# Design review of a minibinder against bacterial RNA pyrophosphohydrolase

Target, RNA pyrophosphohydrolase: MRPKVGVGVMVIHEGRVLFGKRKGAHGSGDWSFPGGHLEHGEDVADCARRELLEETGLRARSLELGPWVSDIIDGNHYITLFAFVYEFEGELVCMEPEKCEGWHWLDANHLPQPLFPPIESLMRKMGGLLPLNYEDRASLT

Starting binder: MSDDEDYEKRRKAFLRVLEFAAETGYSSDRSLLPGAGARDKKKAKKILERALKDPKFLDKIFDAFLKRRAEQGRYSRR

Predicted starting complex, target first:
């Protein structure tokens, strides 16, 4: 079974990060970024812009491709590609209320639990914190 | 926020999704809306133009979009 590929979009605004609490028929309750599966033939940056827009109504005006992480989630191997968005347009909306309890701007130093595992993996890769600025991201090897 | 107000905000945000499709041409083989593998700006532009003129059409395709999104696999623990 080949790994699945997803994109997580870390949106940063005034020192806060956009999070939503995951919801569904099987409901995990994990806090996560906007994101979803990379589609066949889709460029990573386009996937990030598409998933952000389709889930939150926000249109990215700047986008930077970031690191990736590898996780086993419920027996499935995922590669998660992160993108960072610092500038955006539009009104924040929960487009899929059956999948998400809503979107919140959270203080990266006081994050709720539990976090969706790829976000914890990102934090471990970055020295224990979410990378809010370029200098934090520049520590990647 | 009331269910009607929330729906109206999502409906307005969906117009931005249609605009993105018209600019990039993303659609899936099974969907009129953006997805990987199929780029059809002409179809997306026609859908946007009709949606701007016909509120009932916009509601119909928005509801179809939400149903397709609910049926797609989601990146999750479960």
């Amino acid at each position: 079974m080949r790994p699945k590929v997803g994109v997580g979009v870390m949106v940063i605004h005034e020192g806060r990060v956009l999070f939503g609490k995951r919801k569904g028929a099987h409901g995990s309750g994990d806090w996560s970024f906007p994101g979803g599966h990379l589609e066949h033939g889709e460029d990573v940056a386009d996937c990030a812009r598409r998933e952000l827009l389709e889930e939150t109504g926000l249109r990215a005006r700047s986008l930077e491709l970031g690191p990736w992480v590898s996780d086993i989630i419920d027996g499935n191997h995922y590669i998660t590609l992160f993108a960072f968005v610092y500038e955006f347009e539009g009104e924040l909306v929960c487009m899929e209320p059956e999948k998400c309890e809503g979107w919140h701007w959270l203080d990266a130093n006081h994050l709720p639990q539990p976090l969706f595992p790829p976000i914890e993996s990102l934090m471990r890769k970055m020295g224990g914190l979410l990378p809010l600025n370029y200098e934090d991201r520049a520590s990647l090897t | 926020m009331s269910d009607d107000e929330d729906y109206e905000k999502r409906r307005k945000a969906f117009l931005r999704v249609l605009e993105f499709a018209a600019e990039t041409g993303y659609s899936s083989d099974r969907s009129l809306l953006p997805g990987a593998g199929a780029r059809d700006k002409k179809k997306a532009k026609k859908i946007l133009e009709r949606a701007l003129k016909d509120p009932k059409f916009l509601d119909k395709i928005f509801d179809a979009f939400l149903k397709r999104r609910a049926e797609q696999g989601r990146y999750s623990r479960r």

All structures were generated by a model, and the effects on binding were predicted from them rather than measured.

1. A36G+L66M+R74L was predicted to be neutral for binding. In the binder's tail, R74 had sat near the like charges of target R22 and K99, whereas leucine packed against target G6, G36, H37 and Y78. Glycine gave up A36's contacts with target E39 and E42, possibly offsetting that gain, and binder position 66 stayed peripheral. The starting design remained the reference.

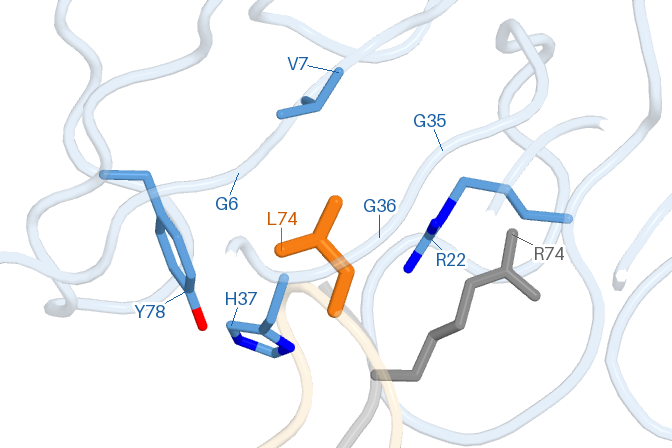
R74L, with the old side chain gray, the new one orange and target residues, including G6, R22, H37 and Y78, blue. Throughout, dashed lines are the polar contacts of just the one model drawn; the text goes by what most predictions agree on, which may be fewer bonds.

2. Versus the reference, the A36F+A70G+Y75K variant was predicted to be an equally good binder, and was not kept. Binder Y75 had lain against target G6, H37, Y78 and F116 and hydrogen-bonded to T80. None of the new residues held a steady contact, and the pose moved. Binder R69 gained a salt bridge to target E98, but the contacts did not really explain the tolerance.

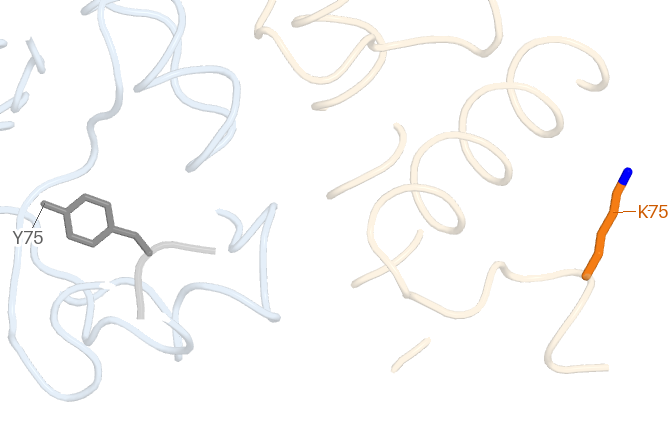
Y75K, with the old binder laid onto the new pose and no target residue near enough to draw.

3. What Y26H+A36K+R69K did in the model was leave binding about as it was, so the reference stood. Lysine kept R69's salt bridges to target E51 and E54 but lost those to E55 and E96, and histidine lost Y26's hydrogen bond to target D46. New hydrogen bonds, from binder K36 to target G41 and binder S28 to target R50 and E54, may have compensated.

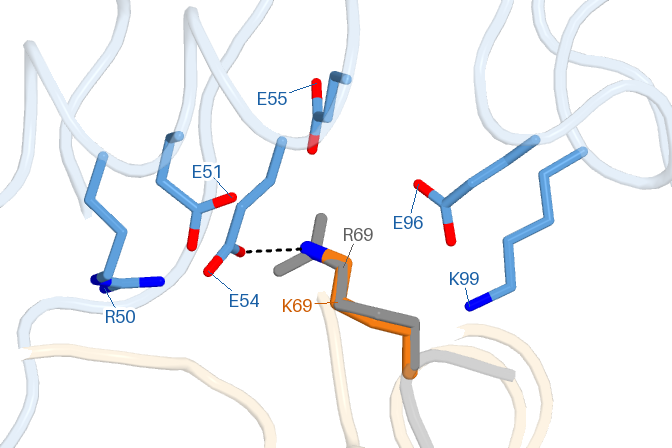
R69K among target R50, E51, E54, E55, E96 and K99.

4. When the binder took on K9E+Y26I+R74F, its predicted engagement with the target was enhanced. Phenylalanine removed a positive charge near target R22 and K99 and rested against H37 and Y78. The other substitutions cost a salt bridge to target E91 and a hydrogen bond to D46. Since leucine at 74 had come with no gain, the aromatic ring may have mattered, though no variant isolated it. This design became the reference.

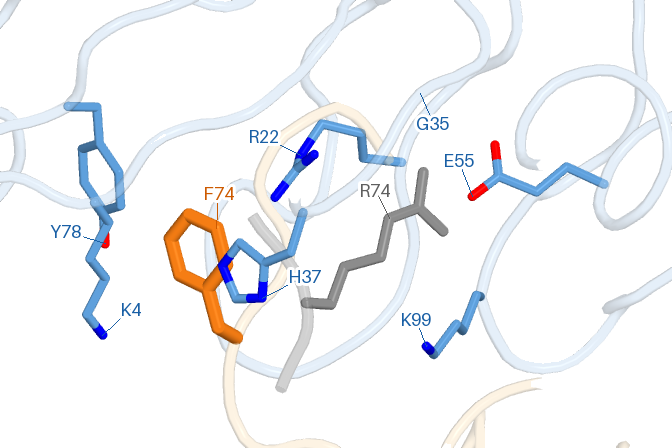
R74F beside target R22, H37, Y78 and K99.

5. With Y7R+V17I+L32R, computed binding came out stronger than for the reference. In binder helix 1, isoleucine met target L53 and E54 as valine had, with more nonpolar bulk. Binder R32 brushed target H40, G41 and E42, while R7 made no lasting contact. Snugger packing or added positive charge near an acidic surface could have helped. All three were carried into the new reference.

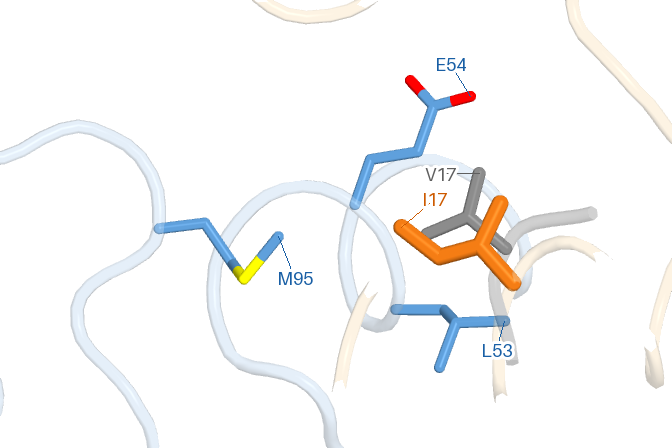
V17I beside target L53, E54 and M95.

6. L33A+P55L+I61V pushed predicted binding sharply downward and was dropped. None of the original residues, in the binder's central loop and helix 3, had steadily touched the target, yet the variant could not be placed reliably. Trimming two hydrophobic side chains and replacing a proline may have disturbed the binder's own fold.

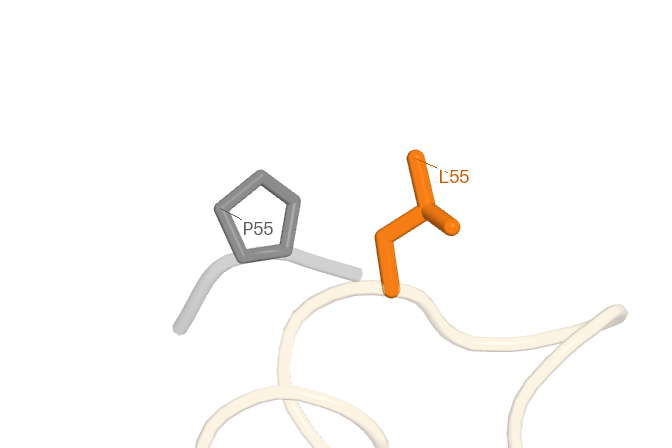
P55L, with the variant laid onto the earlier pose and no target residue near enough to draw.

7. D29S+I47V+P55L was predicted to be highly unfavorable for binding. These positions also lay off the interface, but the binder shifted: its F20 left target R49 and R59, and its Y75 lost the hydrogen bond to target T80. Sharing P55L with step 6 made that substitution a suspect, without proving it responsible. The reference was unchanged.

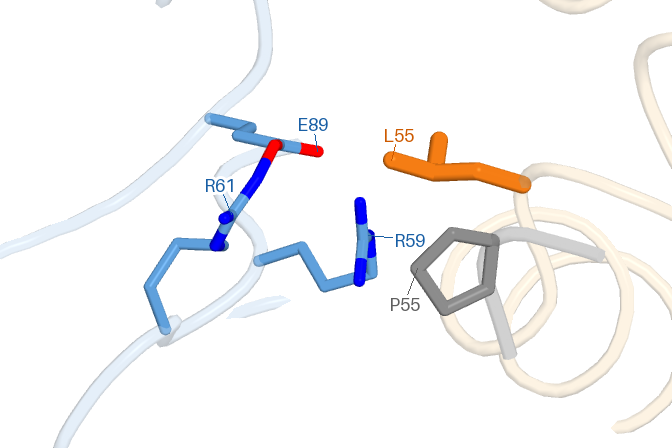
P55L with target R59, R61 and E89, the old binder laid onto the new pose.

8. The I26W+F62E+R78A variant was modelled as a much weaker binder than the reference and was discarded. Tryptophan reached target E42 and R50 in place of D46, while the other substitutions removed only glancing contacts with target M95 and D74. These changes hardly explained the drop; a charge replacing F62 may have upset packing within the binder.

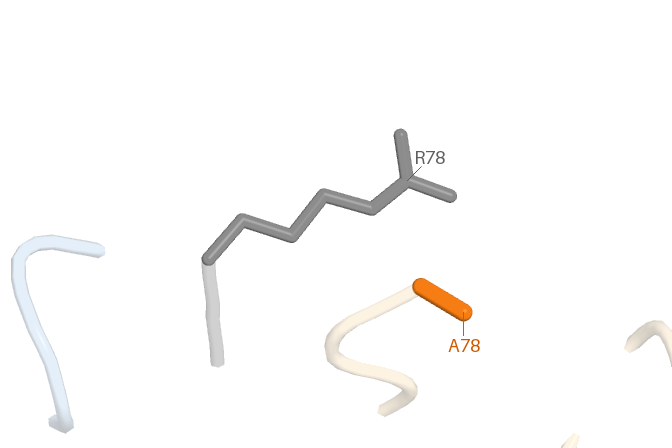
R78A, with the old binder laid onto the new pose and no target residue within drawing range.

9. What R16L+R30V+Y75D did was greatly reduce predicted binding, leaving the reference in place. Leucine could not reproduce R16's hydrogen bonds to the target backbone at G57 and E91. Aspartate abandoned Y75's site among target G6, Y78, T80 and F116, and the pose changed. Because step 2 had tolerated losing that tyrosine, the loss of R16 or the new negative charge seemed the likelier cause.

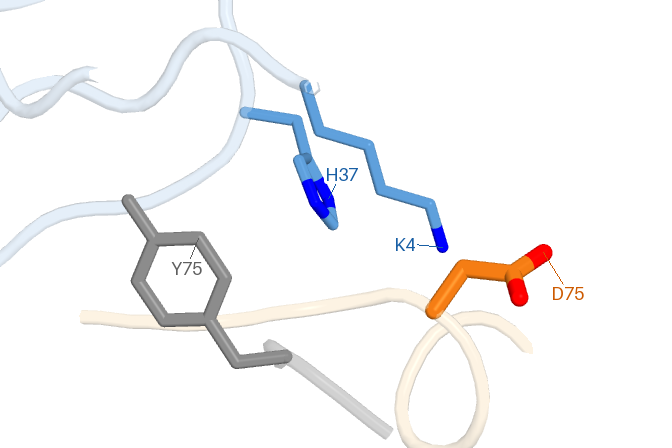
Y75D with target K4 and H37, the old binder laid onto the new pose.

10. Once the binder carried F20D+G73F+S76Y, its expected engagement was impaired, and the reference stayed. In a shifted pose, binder Y76 packed against target G27, I73, D74 and F116 and hydrogen-bonded to D30, while the binder backbone at F73 bonded to target H37. Binder D20 formed a salt bridge with target R59 but lost R49. Removing the broad ring over target L53 may have outweighed these additions.

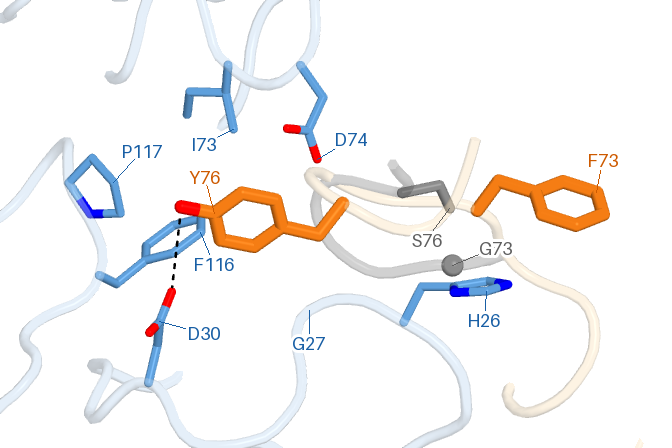
S76Y+G73F with target G27, D30, I73, D74 and F116, the old binder laid onto the new pose.

11. With R10T+R32K+F65Y, predicted binding came out far weaker than for the reference, which was retained. Binder R10 had stretched along target V93, M95 and P97 and hydrogen-bonded to the M95 backbone; the short threonine kept only packing against M95. Tyrosine loosened F65's contact with target E54, binder K32 found no steady partner, and the pose moved. Any of these could have contributed.

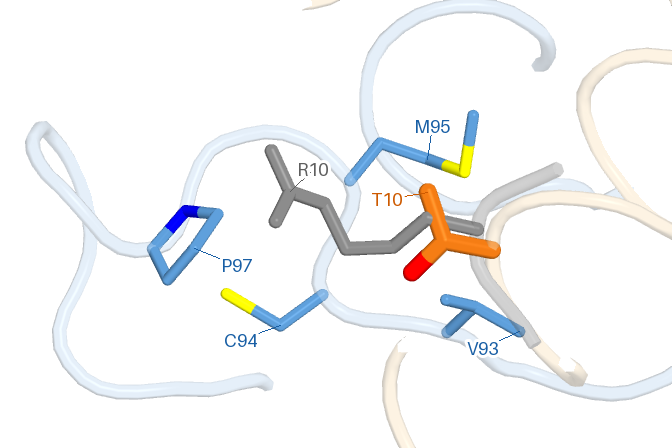
R10T beside target V93, C94, M95 and P97.

12. I17M+L66M+R69S drove computed binding steeply downward and was set aside. Both methionines packed against target M95 in an altered pose, but serine lost R69's salt bridges to target E51, E54, E55 and E96. Together with the tolerated lysine of step 3, this suggested that the acidic cluster needs a long, positive side chain from helix 3.

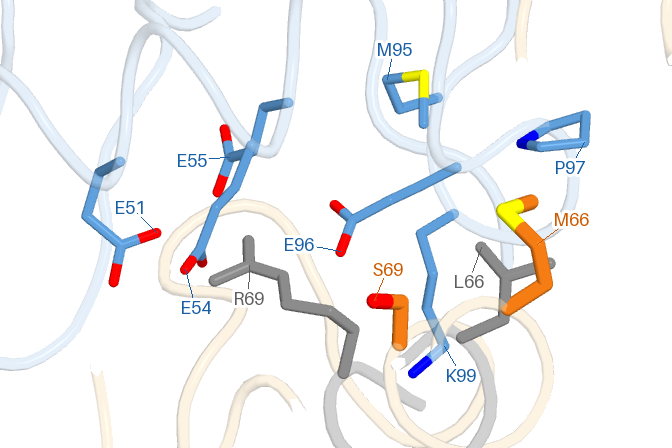
R69S+L66M with target E51, E54, E55, M95 and E96.

13. F14Q+F62I+Q72F was strongly unfavorable for predicted binding, gave no trustworthy pose and was not adopted. Binder F14 and F62 had only grazed target M95, and Q72 had grazed target E39. The phenylalanines may have braced binder helices 1 and 3, a reading that also fitted step 8.

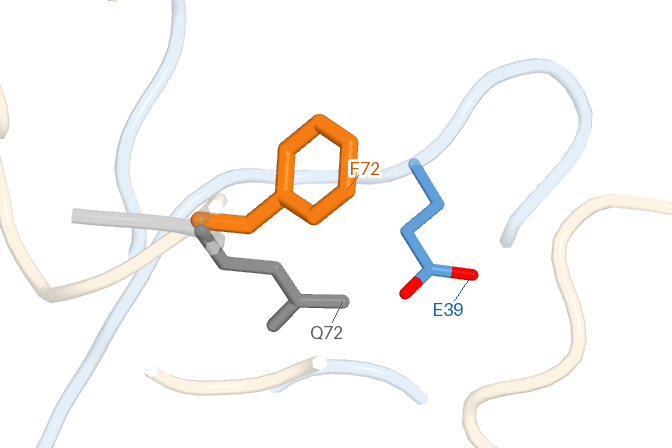
Q72F beside target E39.

14. Against the reference, the R16T+F65K+R77L variant was predicted to be much the weaker binder, and was dropped. As the pose moved, binder K65 gained a salt bridge with target E54, and binder L77 met target K4. Threonine, however, lost R16's hydrogen bonds to target G57 and E91, pointing, like step 9, to a role for the arginine's reach.

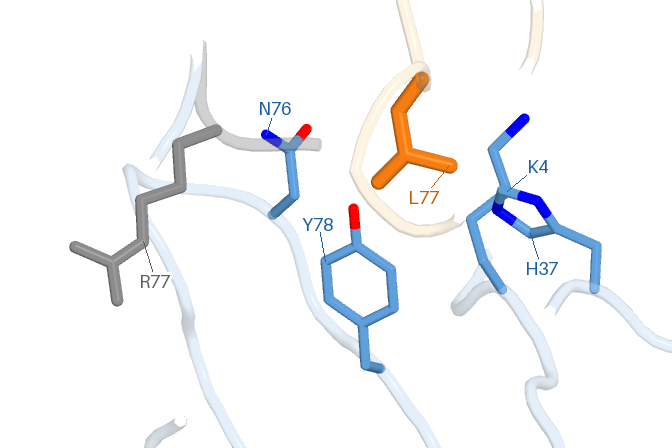
R77L with target K4, H37, N76 and Y78, the old binder laid onto the new pose.

15. What E23K+I26E+F74L did was cut modelled binding severely, so the reference held. Lysine broke E23's salt bridge to target R59, and glutamate lost I26's packing against target D46; both probably introduced charge repulsion. Binder L74 kept a backbone hydrogen bond to target R22 but packed against G36. The binder shifted, and its R16 lost its hydrogen bonds to the target.

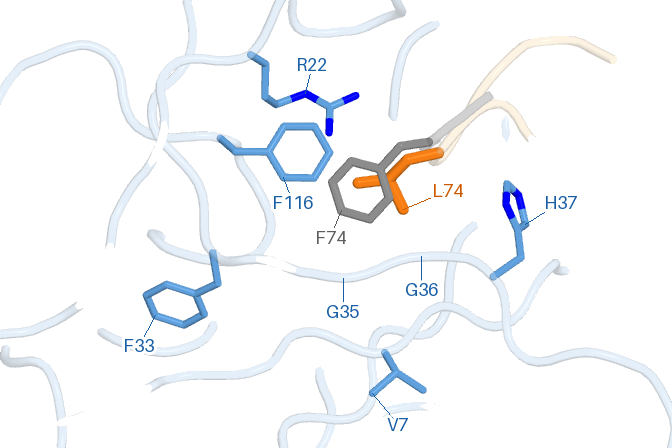
F74L among target R22, G36, H37 and F116.

16. When the binder took on E23D+R32M+F65Y, its predicted engagement was impaired, and the variant was not kept. Aspartate preserved the salt bridge to target R59, while methionine removed a positive charge near target E42. As in step 11, binder Y65 only skimmed target E54 and M95 and the pose moved. Both steps also replaced R32, so the two effects could not be separated.

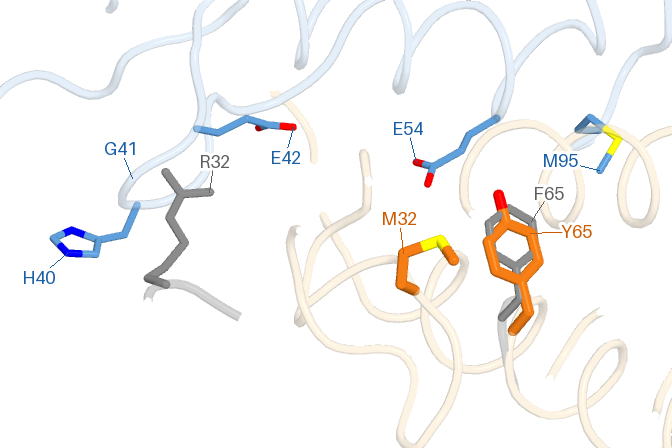
F65Y+R32M with target H40, G41, E42, E54 and M95.

The best design was the reference from step 5. It carried Y7R+K9E+V17I+Y26I+L32R+R74F, had a confidently modelled interface and was predicted to bind far better than the start.

Final binder: MSDDEDREERRKAFLRILEFAAETGISSDRSRLPGAGARDKKKAKKILERALKDPKFLDKIFDAFLKRRAEQGFYSRR

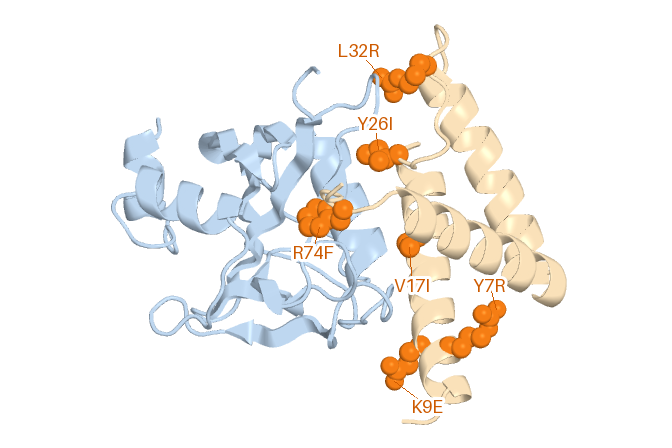
The final complex, with the target pale blue, the binder pale orange and side chains that differ from the start as orange spheres.

The predictions favored a binder whose helix 1 offered arginines at 10 and 16 to the target backbone, nonpolar residues at 13, 17 and 20 to target V93, M95 and L53, and an acid at 23 to target R59. In helix 3, they favored phenylalanine at 65 against target E54 and a long, positive side chain at 69 facing the glutamate cluster. The preferred loops carried I26, R32 and an aromatic F74 near target R22. Binder Y75 sat against target Y78 and F116, although one variant tolerated its loss.

Because substitutions came in groups, these assignments remained inferences. The predictions argued against shortening binder R10 or R16, removing the charge at 69, placing like charges opposite target R59 or D46, and trading binder F20 or F65 for a salt bridge. They also counseled caution at binder F14, P55 and F62, which made little or no target contact but may have supported the fold.